The target was the C-type lysozyme inhibitor domain-containing protein from Rhodoplanes elegans.

Target sequence: MYITASAIVISLVVAAGAQEGQRLSCTGAMIEPTALAKTPQTIQVTVKSGNVSVDAGGKTTDARVVSNNTIQLKFEAGDLVGEYFHYTGQLFIIYPSGHLAQMTCSKK

Starting antibody Fv, with VH and VL each numbered sequentially from its first residue: VH: QVKLVESGGGVVQPGRSLRLSCEASGFTFRKYAIHWVRQAPGKGLEWVAVIIRGGDYTYYADSVKGRFTISRDNSKNTVFMQMDSLRAEDTAVYYCHRASILFINDVEYWGQGTLVTVSS VL: DIQMTQSPSTLSASVGDRVTITCRASQFLAIFSAWYQQKPGKAPKLLIYKISILHSGVPSRFSGSGSETHFTLTISSLQPDDVATYYCQEGFLVPTTFGQGTKVEIK

This is the structural model for those sequences.
Amino acid sequence: MYITASAIVISLVVAAGAQEGQRLSCTGAMIEPTALAKTPQTIQVTVKSGNVSVDAGGKTTDARVVSNNTIQLKFEAGDLVGEYFHYTGQLFIIYPSGHLAQMTCSKK
Amino acid sequence: QVKLVESGGGVVQPGRSLRLSCEASGFTFRKYAIHWVRQAPGKGLEWVAVIIRGGDYTYYADSVKGRFTISRDNSKNTVFMQMDSLRAEDTAVYYCHRASILFINDVEYWGQGTLVTVSS
Amino acid sequence: DIQMTQSPSTLSASVGDRVTITCRASQFLAIFSAWYQQKPGKAPKLLIYKISILHSGVPSRFSGSGSETHFTLTISSLQPDDVATYYCQEGFLVPTTFGQGTKVEIK
């Protein structure tokens, strides 16, 4: 009589994308569209209720989440567009004026 | 289908003006920056101007600054370029270009171009 | 303004050869570097963007690399269909500049 041990394969379901309440503390530079001059910039990003709150220089902008998956978090507010890449921790924000925030973020 | 069609090119004398048009279809026009890029006969590509989404912000190459004006009419899905004080060196094929933007999977499109010849 | 310098201006090679085109920029904006292919009488076609990402439908024999101000486009095995002029571009929305172009020919 052979007793065979059955291996139980447990598949872990990994949550995709950024989670509710996640905070990103970002540092980097604001790049001017015409002169390519860089100025230091700090940005806080918080994910909440299908939106993203972007706090820069004491001003808070609420942006709508466009896509939230394992590759990136995309968001927009009017003509402002942002994209955060989970793999690299990089954040890019294009402002209506054509200014670019190029940032590196850490999770809090 | 995404489509960009330039028009308004022609032959003009130095010092005169032309107005180019670029009519767009097949995408949400107001969400994209639109560029003008030119190519003189037998020469390379030269960026000329851009109009940012919404239309409030425009930027120009130094070679055309003060002479060319880019504008857009989002209700007509059209970008314009008014070219004043034309010079011989402005002779080129002018392309309307919707560049790829920030997102990895964006697609870029070019029109077929319209020829501007500035000669006496 | 960003200045982009390509080399060589003209490149002649045999079918199957590995060819490399270089582009140097006067300022750092490497992440937004792109390469375009243009055939006579046609509008330019995007090959590579963000330094090394192949645009959809581009053959895998094309590759891009680089950092800071130095970028390369490589064709691992030149084909007759690759006869064209190649342009690098650095910049994003504004300012954008193109290299002078590299004409690739078959010997």

Nothing here was tested at the bench: the structures are computed, and so is every effect on binding.

The first design combined VH p.Tyr59Asn, in CDR-H2, with VL p.Ile31Val in CDR-L1 and VL p.Phe92Thr in CDR-L3. It scored below the starting design, which therefore remained the working design. Neither version gave a pose firm enough to assign contacts, so the result cannot be traced to any one position. All three replacements removed side-chain bulk, and two removed an aromatic ring, which may have cost contact surface.

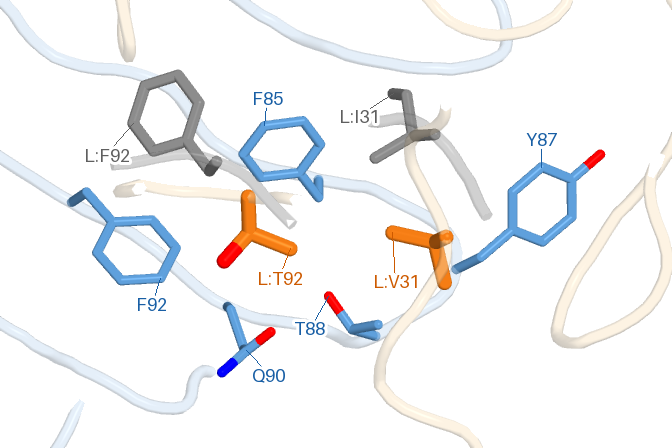
VL p.Ile31Val and p.Phe92Thr, with old side chains in gray, new ones in orange and the target's Phe85, Tyr87, Thr88, Gln90 and Phe92 in blue. Each close-up shows one of several predicted models, with close polar atoms joined by dashes; the description keeps to bonds found in a majority of the models.

The next design carried a single replacement, VH p.Ile52Leu in CDR-H2. It scored above the starting design and became the working design. Ile52 had no reliably placed contacts, whereas Leu52 lay against the target's Ser97. The two side chains are equally large and equally greasy, so the predicted gain probably reflects their different branching, although the contacts do not prove it.

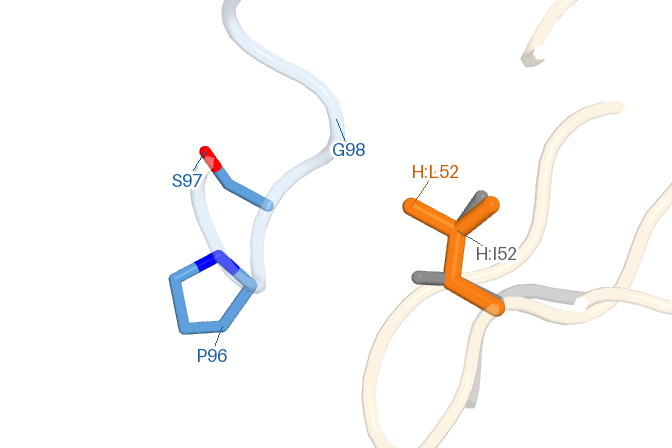
VH p.Ile52Leu, with the target's Pro96, Ser97 and Gly98.

VH p.Arg53Tyr and p.Tyr57Glu, both in CDR-H2, were then joined by VL p.Leu29Phe in CDR-L1. The calculation strongly disfavored the trio, and the working design was kept. In that design, VH Arg53 formed salt bridges with the target's Glu76 and Asp79 and its side chain hydrogen-bonded to the backbone of Gly78. VH Tyr57 lay against Pro96 and Ser97, and VL Leu29 against Ile31. The variant had no dependable pose. Loss of the positive charge facing two acids is a likely contributor, but the three effects were not separated.

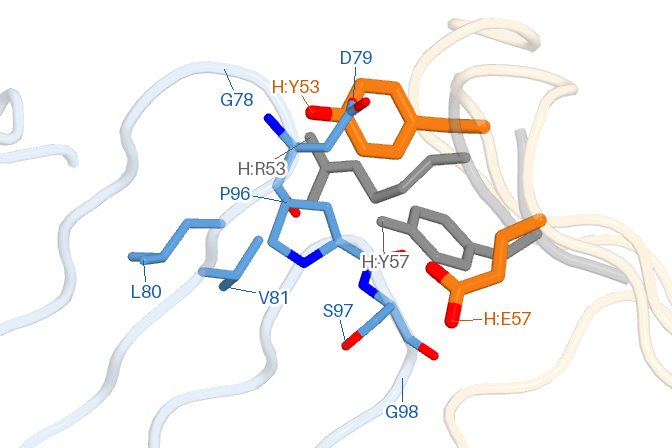
VH p.Arg53Tyr and p.Tyr57Glu, with the target's Gly78, Asp79, Leu80, Val81, Pro96, Ser97 and Gly98.

VL p.Ile53Asn, in CDR-L2, was tried alone and left the predicted binding essentially unchanged, so it was not carried forward. Neither the greasy isoleucine nor the polar asparagine had a lasting contact with the target. The position probably lies outside the modelled interface, where a change of polarity matters little.

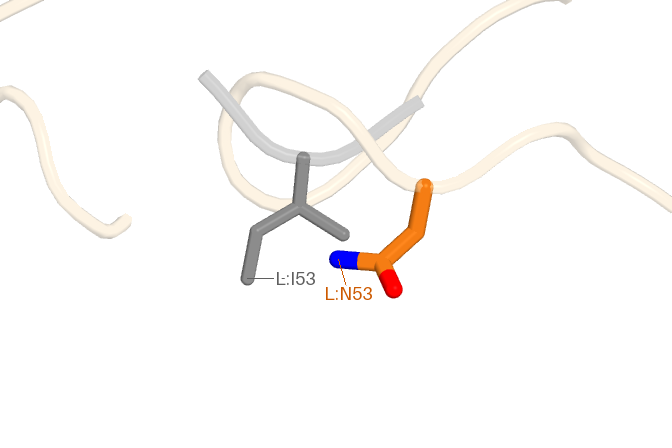
VL p.Ile53Asn, with no target residue close enough to be drawn.

Another design brought together VH p.Phe103Ile in CDR-H3, VL p.Phe28Tyr in CDR-L1 and VL p.Val94Ile in CDR-L3. It scored level with the working design, which stayed in place. VH Phe103 had only grazed the target's Lys74, Glu83 and Phe92; Ile103 settled against Lys74. VL Tyr28 lost the contact that Phe28 had made with Leu36, while VL Ile94 added only light touches at Ser97 and Gly98 to those at Pro33 and Thr34. Small gains and losses may have offset one another.

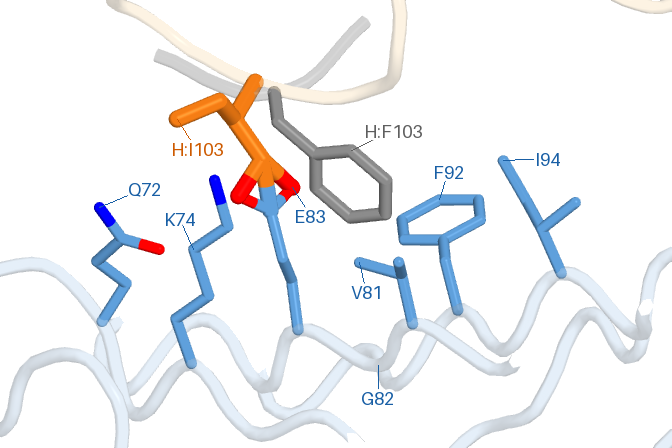
VH p.Phe103Ile, with the target's Gln72, Lys74, Val81, Gly82, Glu83, Phe92 and Ile94.

VH p.Leu102Phe and p.Asn105Asp, both in CDR-H3, were combined with VL p.Ala30Glu in CDR-L1. The modelled interface improved, and all three were carried forward. VH Leu102 had rested on the target's Phe92; Phe102 instead met Lys74 and Val81. VH Asn105 had no steady partner, but Asp105 formed a salt bridge with Lys74, a sensible pairing of opposite charges. VL Glu30 made only slight contact with Gln90. Elsewhere, VL Gln27 and Val94 gained contacts with Leu36 and Thr34, while VL Phe32 lost Phe92. The credit belongs to the set.

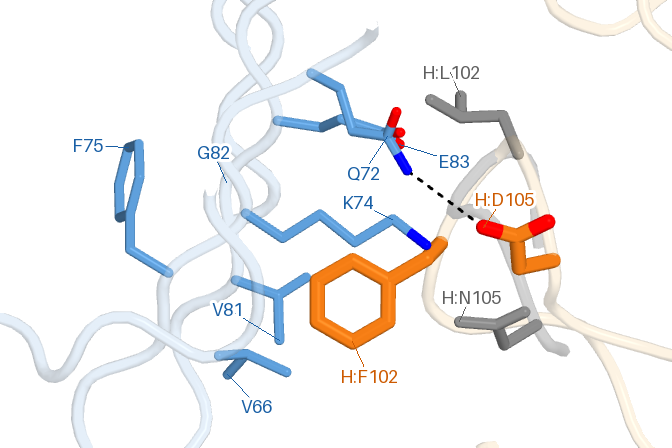
VH p.Leu102Phe and p.Asn105Asp, with the target's Val66, Gln72, Lys74, Phe75, Val81, Gly82 and Glu83.

VH p.Tyr57Phe in CDR-H2 was tried with VL p.Phe92Ile and p.Val94Leu in CDR-L3. A large predicted loss followed, and the working design was unchanged. There, VH Tyr57 lay against the target's Pro96 and Ser97, VL Phe92 against Ile94, and VL Val94 against Pro33 and Thr34; the variant gave no trustworthy pose. Phenylalanine keeps tyrosine's ring but not its hydroxyl, and isoleucine lacks a ring altogether. Either difference could have mattered, and the design cannot say which did.

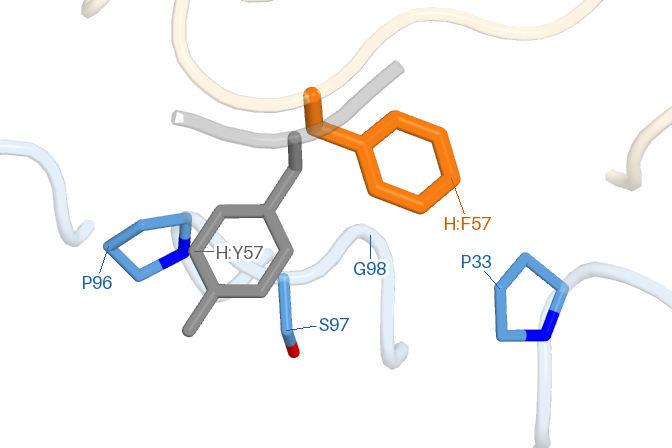
VH p.Tyr57Phe, with the target's Pro33, Pro96, Ser97 and Gly98.

VH p.Ser100Gly and p.Ile104Phe, in CDR-H3, were paired with VL p.Val94Tyr in CDR-L3. This design was expected to be a stronger binder, and its replacements joined the working design. VH position 100 had no steady contact before or after. VH Ile104 had touched the target's Ile71 and made a backbone hydrogen bond to Lys74; Phe104 merely brushed Lys74. The clearer gains were in VL, where Tyr94 and Pro33 shared a backbone-to-backbone hydrogen bond and the neighboring Leu93 reached Pro33, Ala35 and Leu36. VL Phe92 and Pro95 lost their contacts with Ile94 and Leu36. Tyrosine's larger surface may have helped, though the replacements were not tested apart.

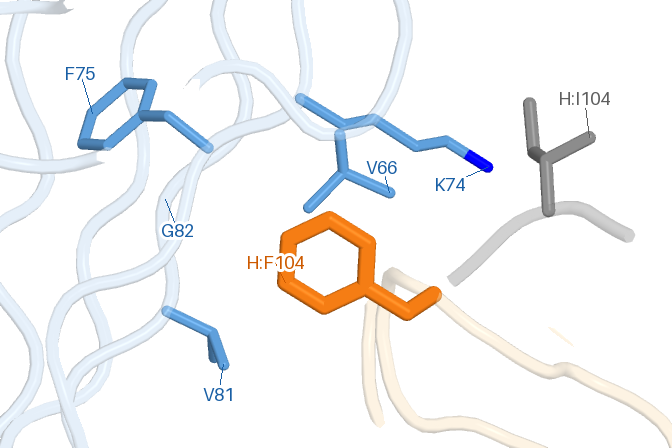
VH p.Ile104Phe, with the target's Val66, Lys74, Phe75, Val81 and Gly82.

Three VH replacements came next: p.Arg53Ile and p.Tyr57Arg in CDR-H2, and p.Phe104Tyr in CDR-H3. The design scored far below the working design and was dropped. Arg53 had been in contact with the target's Asp79 and Val81, Tyr57 with Pro96 and Ser97, and Phe104 only slightly with Lys74. No confident arrangement survived. Isoleucine cannot offer the positive charge that suits Asp79, which may explain part of the loss.

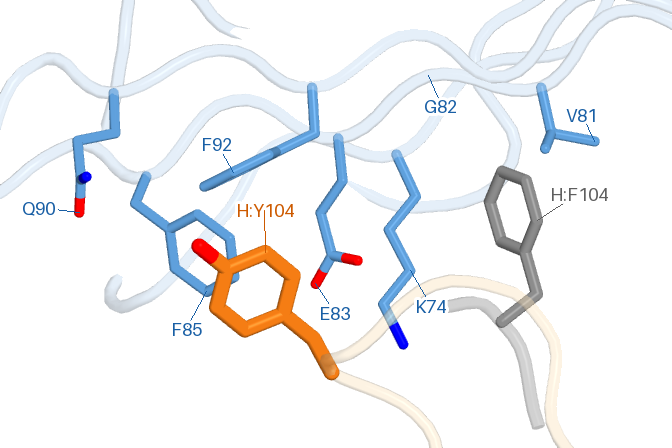
VH p.Phe104Tyr, with the target's Lys74, Val81, Gly82, Glu83, Phe85, Gln90 and Phe92.

VH p.Leu52His in CDR-H2 and p.Phe103Ile in CDR-H3 were combined with VL p.Ile31Tyr in CDR-L1. The calculation disfavored the design by a wide margin, so the working design stood. Yet much of the interface remained. VH His52 exchanged Leu52's contact with the target's Ser97 for a side-chain hydrogen bond to the backbone of Pro96. VH Ile103 kept Phe92, Ile94 and Leu100 and added a backbone hydrogen bond to Glu83, which Phe104 now also touched. VL Tyr31 left Phe92 for Gln102, gaining a hydrogen bond there. These contacts do not account for so large a drop.

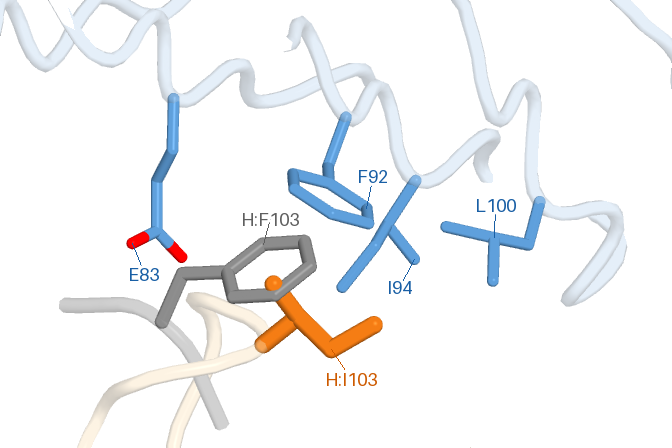
VH p.Phe103Ile, with the target's Glu83, Phe92, Ile94 and Leu100.

VH p.Tyr57Ala and p.Tyr59Arg, in CDR-H2, were tried with VH p.Phe104Val in CDR-H3. The modelled interface deteriorated sharply, and none was kept. Tyr57 had lain against the target's Pro96 and Ser97. Tyr59 had contacted Thr34 while its side chain hydrogen-bonded to the backbone of Ser97. Phe104 had made slight contact with Lys74. The variant yielded no reliable pose. All three positions lost an aromatic ring, a plausible shared cause.

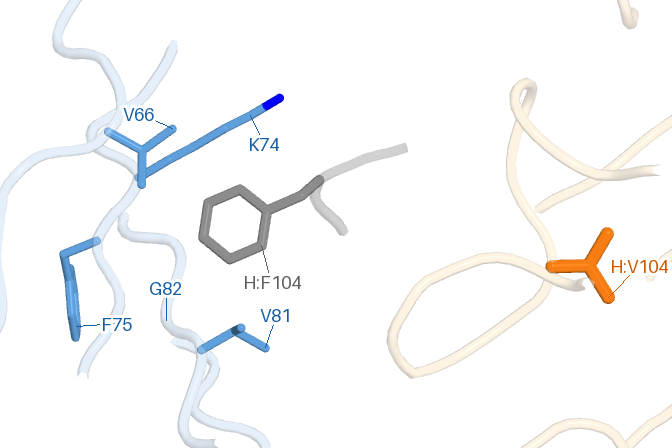
VH p.Phe104Val, with the target's Val66, Lys74, Phe75, Val81 and Gly82.

VH p.Gly55Lys, in CDR-H2, was tested alone. It made no meaningful difference to the score, and glycine was retained. Neither residue had a steady contact with the target, although VH Phe104 came to rest on Glu83 in the new model. The added positive charge apparently found no partner.

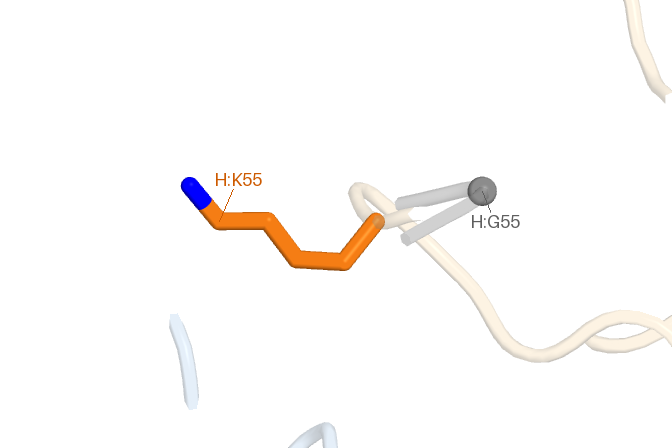
VH p.Gly55Lys, with no target residue close enough to be drawn.

The following design held VH p.Phe102Val and p.Phe103Tyr, in CDR-H3, and VL p.Phe92Ile, in CDR-L3. It was expected to be a much weaker binder, and the working design was retained. VH Phe102 had only grazed the target's Ile94, but Phe103 lay against Phe92, Ile94 and Leu100, and VL Phe92 against Ile31, Pro33 and Leu100. The variant's pose was too uncertain to read. Tyrosine's polar hydroxyl may sit poorly in the greasy patch around VH position 103, though two other replacements accompanied it.

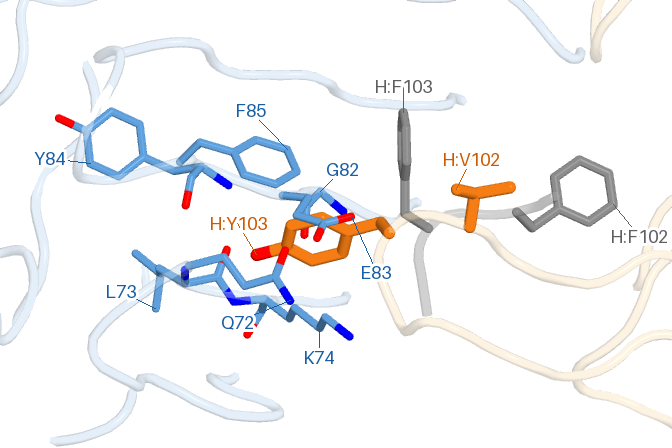
VH p.Phe103Tyr and p.Phe102Val, with the target's Gln72, Leu73, Lys74, Gly82, Glu83, Tyr84 and Phe85.

VH p.Phe103Leu and p.Val107Glu, in CDR-H3, were joined by VL p.Ser33Val in CDR-L1. The design scored above its predecessor and became the working design. VH Leu103 preserved the contacts with the target's Phe92, Ile94 and Leu100 and added a backbone hydrogen bond to Glu83, against which Phe104 also settled. VH Glu107 and VL Val33, like the residues they replaced, had no steady contact. Leucine is smaller than phenylalanine but still greasy, which suits this patch; the share owed to each replacement is unknown.

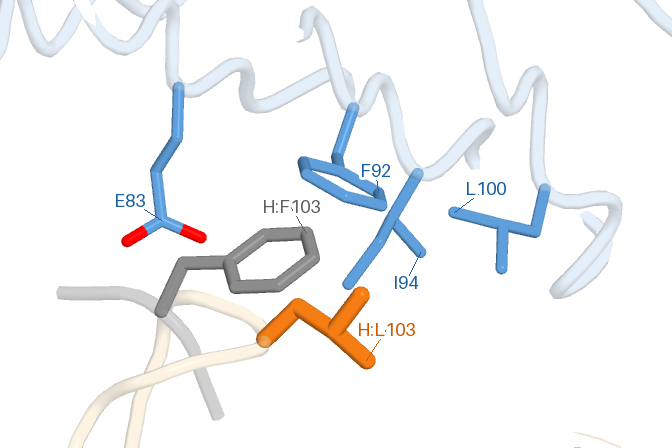
VH p.Phe103Leu, with the target's Glu83, Phe92, Ile94 and Leu100.

VH p.Phe102Tyr in CDR-H3 was combined with VL p.Phe32Leu in CDR-L1 and VL p.Leu93Met in CDR-L3. A steep predicted loss left the working design in place. VH Phe102 had by then come to touch the target's Val66, Lys74, Val81, Gly82 and Glu83; VL Phe32 touched Leu100, and VL Leu93 touched Pro33, Ala35 and Leu36. No firm pose replaced these. The added hydroxyl at VH 102 and the lost ring at VL 32 are both possible causes.

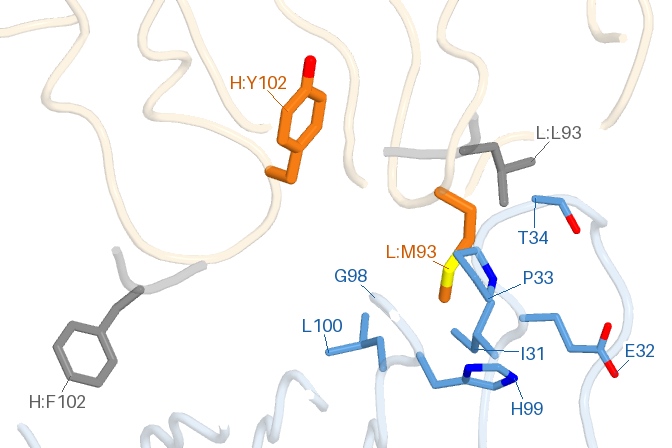
VL p.Leu93Met and VH p.Phe102Tyr, with the target's Ile31, Glu32, Pro33, Thr34, Gly98, His99 and Leu100.

VH p.Phe102Ile, in CDR-H3, was then made alone. It scored far below the working design and was rejected. Ile102 gave up Phe102's broad set of contacts for the target's Ile94 alone. Its neighbor Leu103 lost the backbone hydrogen bond to Glu83 and its contacts with Phe92 and Leu100. As nothing else had changed, the loss belongs to this replacement; isoleucine, smaller and without a ring, probably could not hold the loop in place.

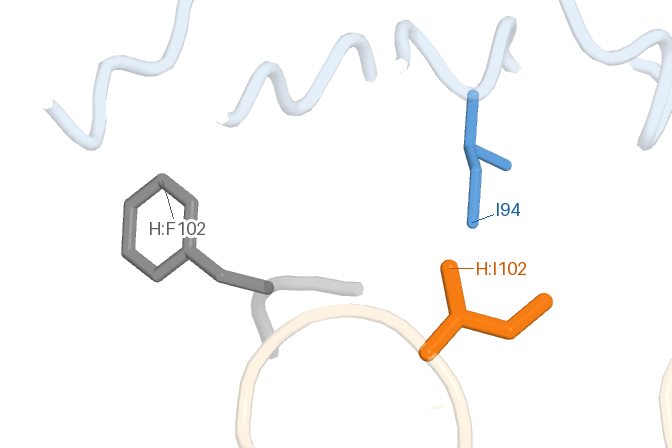
VH p.Phe102Ile, with the target's Ile94.

VH p.Tyr57Ser in CDR-H2 and p.Asp105Gln in CDR-H3 were combined with VL p.Phe28Tyr in CDR-L1. The calculation disfavored this design heavily, and the working design did not change. VH Tyr57 had lain against the target's Pro96 and Ser97. VH Asp105 had bridged to Lys74, despite sitting near the like-charged Glu83, and VL Phe28 had lightly touched Leu36. The variant had no dependable pose. Serine offers far less surface than tyrosine, and neutral glutamine cannot form the salt bridge, so either may have contributed.

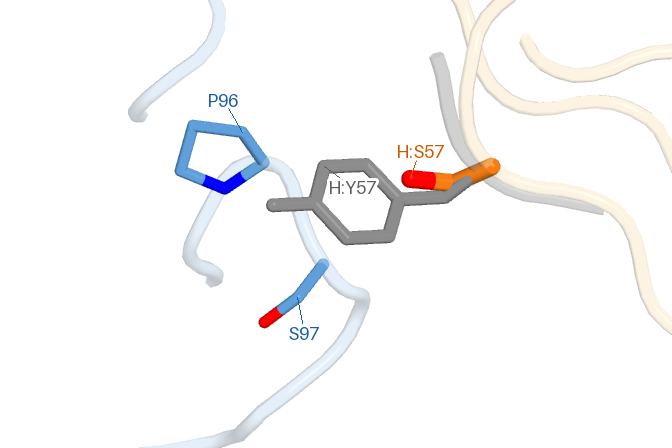
VH p.Tyr57Ser, with the target's Pro96 and Ser97.

VH p.Tyr57His in CDR-H2 was tried with VL p.Glu30Tyr in CDR-L1 and VL p.Phe92Asn in CDR-L3. The predicted loss was again large, and the working design was kept. VH His57 still lay against the target's Pro96 and Ser97. VL Tyr30 replaced Glu30's salt bridge to Lys38 with contacts to Ile31, Ala35 and Lys38, while VL Asn92 lost Phe92's contact with Leu100. The binder also shifted: VH Gly54 gained a backbone hydrogen bond to Asp79, and VL Tyr94 left Pro33. Polar asparagine is a poor substitute for phenylalanine beside leucine, but the contributions remain entangled.

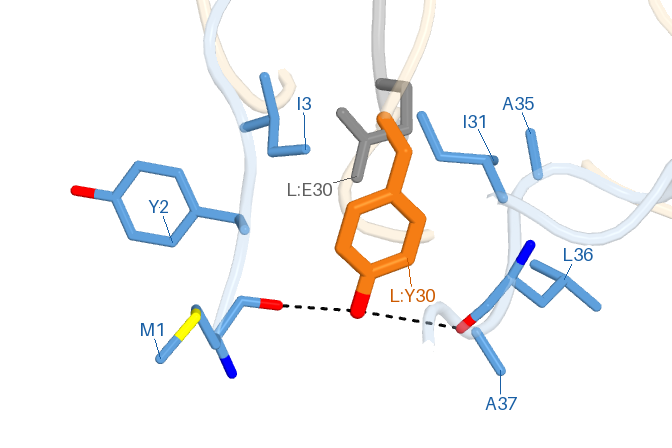
VL p.Glu30Tyr, with the target's Met1, Tyr2, Ile3, Ile31, Ala35, Leu36 and Ala37.

The best design overall was therefore the one that introduced VH p.Phe103Leu, p.Val107Glu and VL p.Ser33Val on top of the earlier accepted replacements. It was predicted to bind far better than the starting design, with a confident modelled interface.

Final design: VH: QVKLVESGGGVVQPGRSLRLSCEASGFTFRKYAIHWVRQAPGKGLEWVAVILRGGDYTYYADSVKGRFTISRDNSKNTVFMQMDSLRAEDTAVYYCHRAGIFLFDDEEYWGQGTLVTVSS VL: DIQMTQSPSTLSASVGDRVTITCRASQFLEIFVAWYQQKPGKAPKLLIYKISILHSGVPSRFSGSGSETHFTLTISSLQPDDVATYYCQEGFLYPTTFGQGTKVEIK

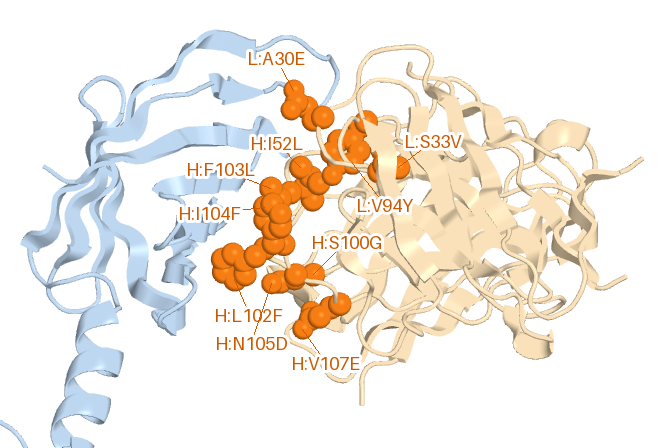
The whole final complex, with the target in pale blue, the binder in pale orange and the side chains that differ from the start as orange spheres.

Taken together, the predictions favored a binder that matched both the charges and the greasy patches of this target. In CDR-H2, they favored Arg53 facing Glu76 and Asp79, Leu52 beside Ser97, and Tyr57 and Tyr59 near Pro96, Ser97 and Thr34. Every departure from Tyr57 accompanied a large predicted loss, but always alongside other replacements, so its own weight is unproven.

In CDR-H3, the firmest lesson was a large aromatic side chain at position 102: isoleucine alone was costly, and valine and tyrosine appeared only in failing combinations. Position 103 favored a greasy residue, with leucine in the best design and isoleucine giving mixed results in company. Phenylalanine was the best-supported choice at 104, and an acid at 105 suited Lys74.

In VL, the predictions favored Phe32 and Phe92 near Leu100, Leu93 and Tyr94 around Pro33, and Glu30 opposite Lys38, though none was tested in isolation. Replacements that discard Arg53's charge, shrink Phe102 or place polar groups against the greasy patch are best avoided. VH position 55 and VL position 53 offered little to gain from the single replacements tried.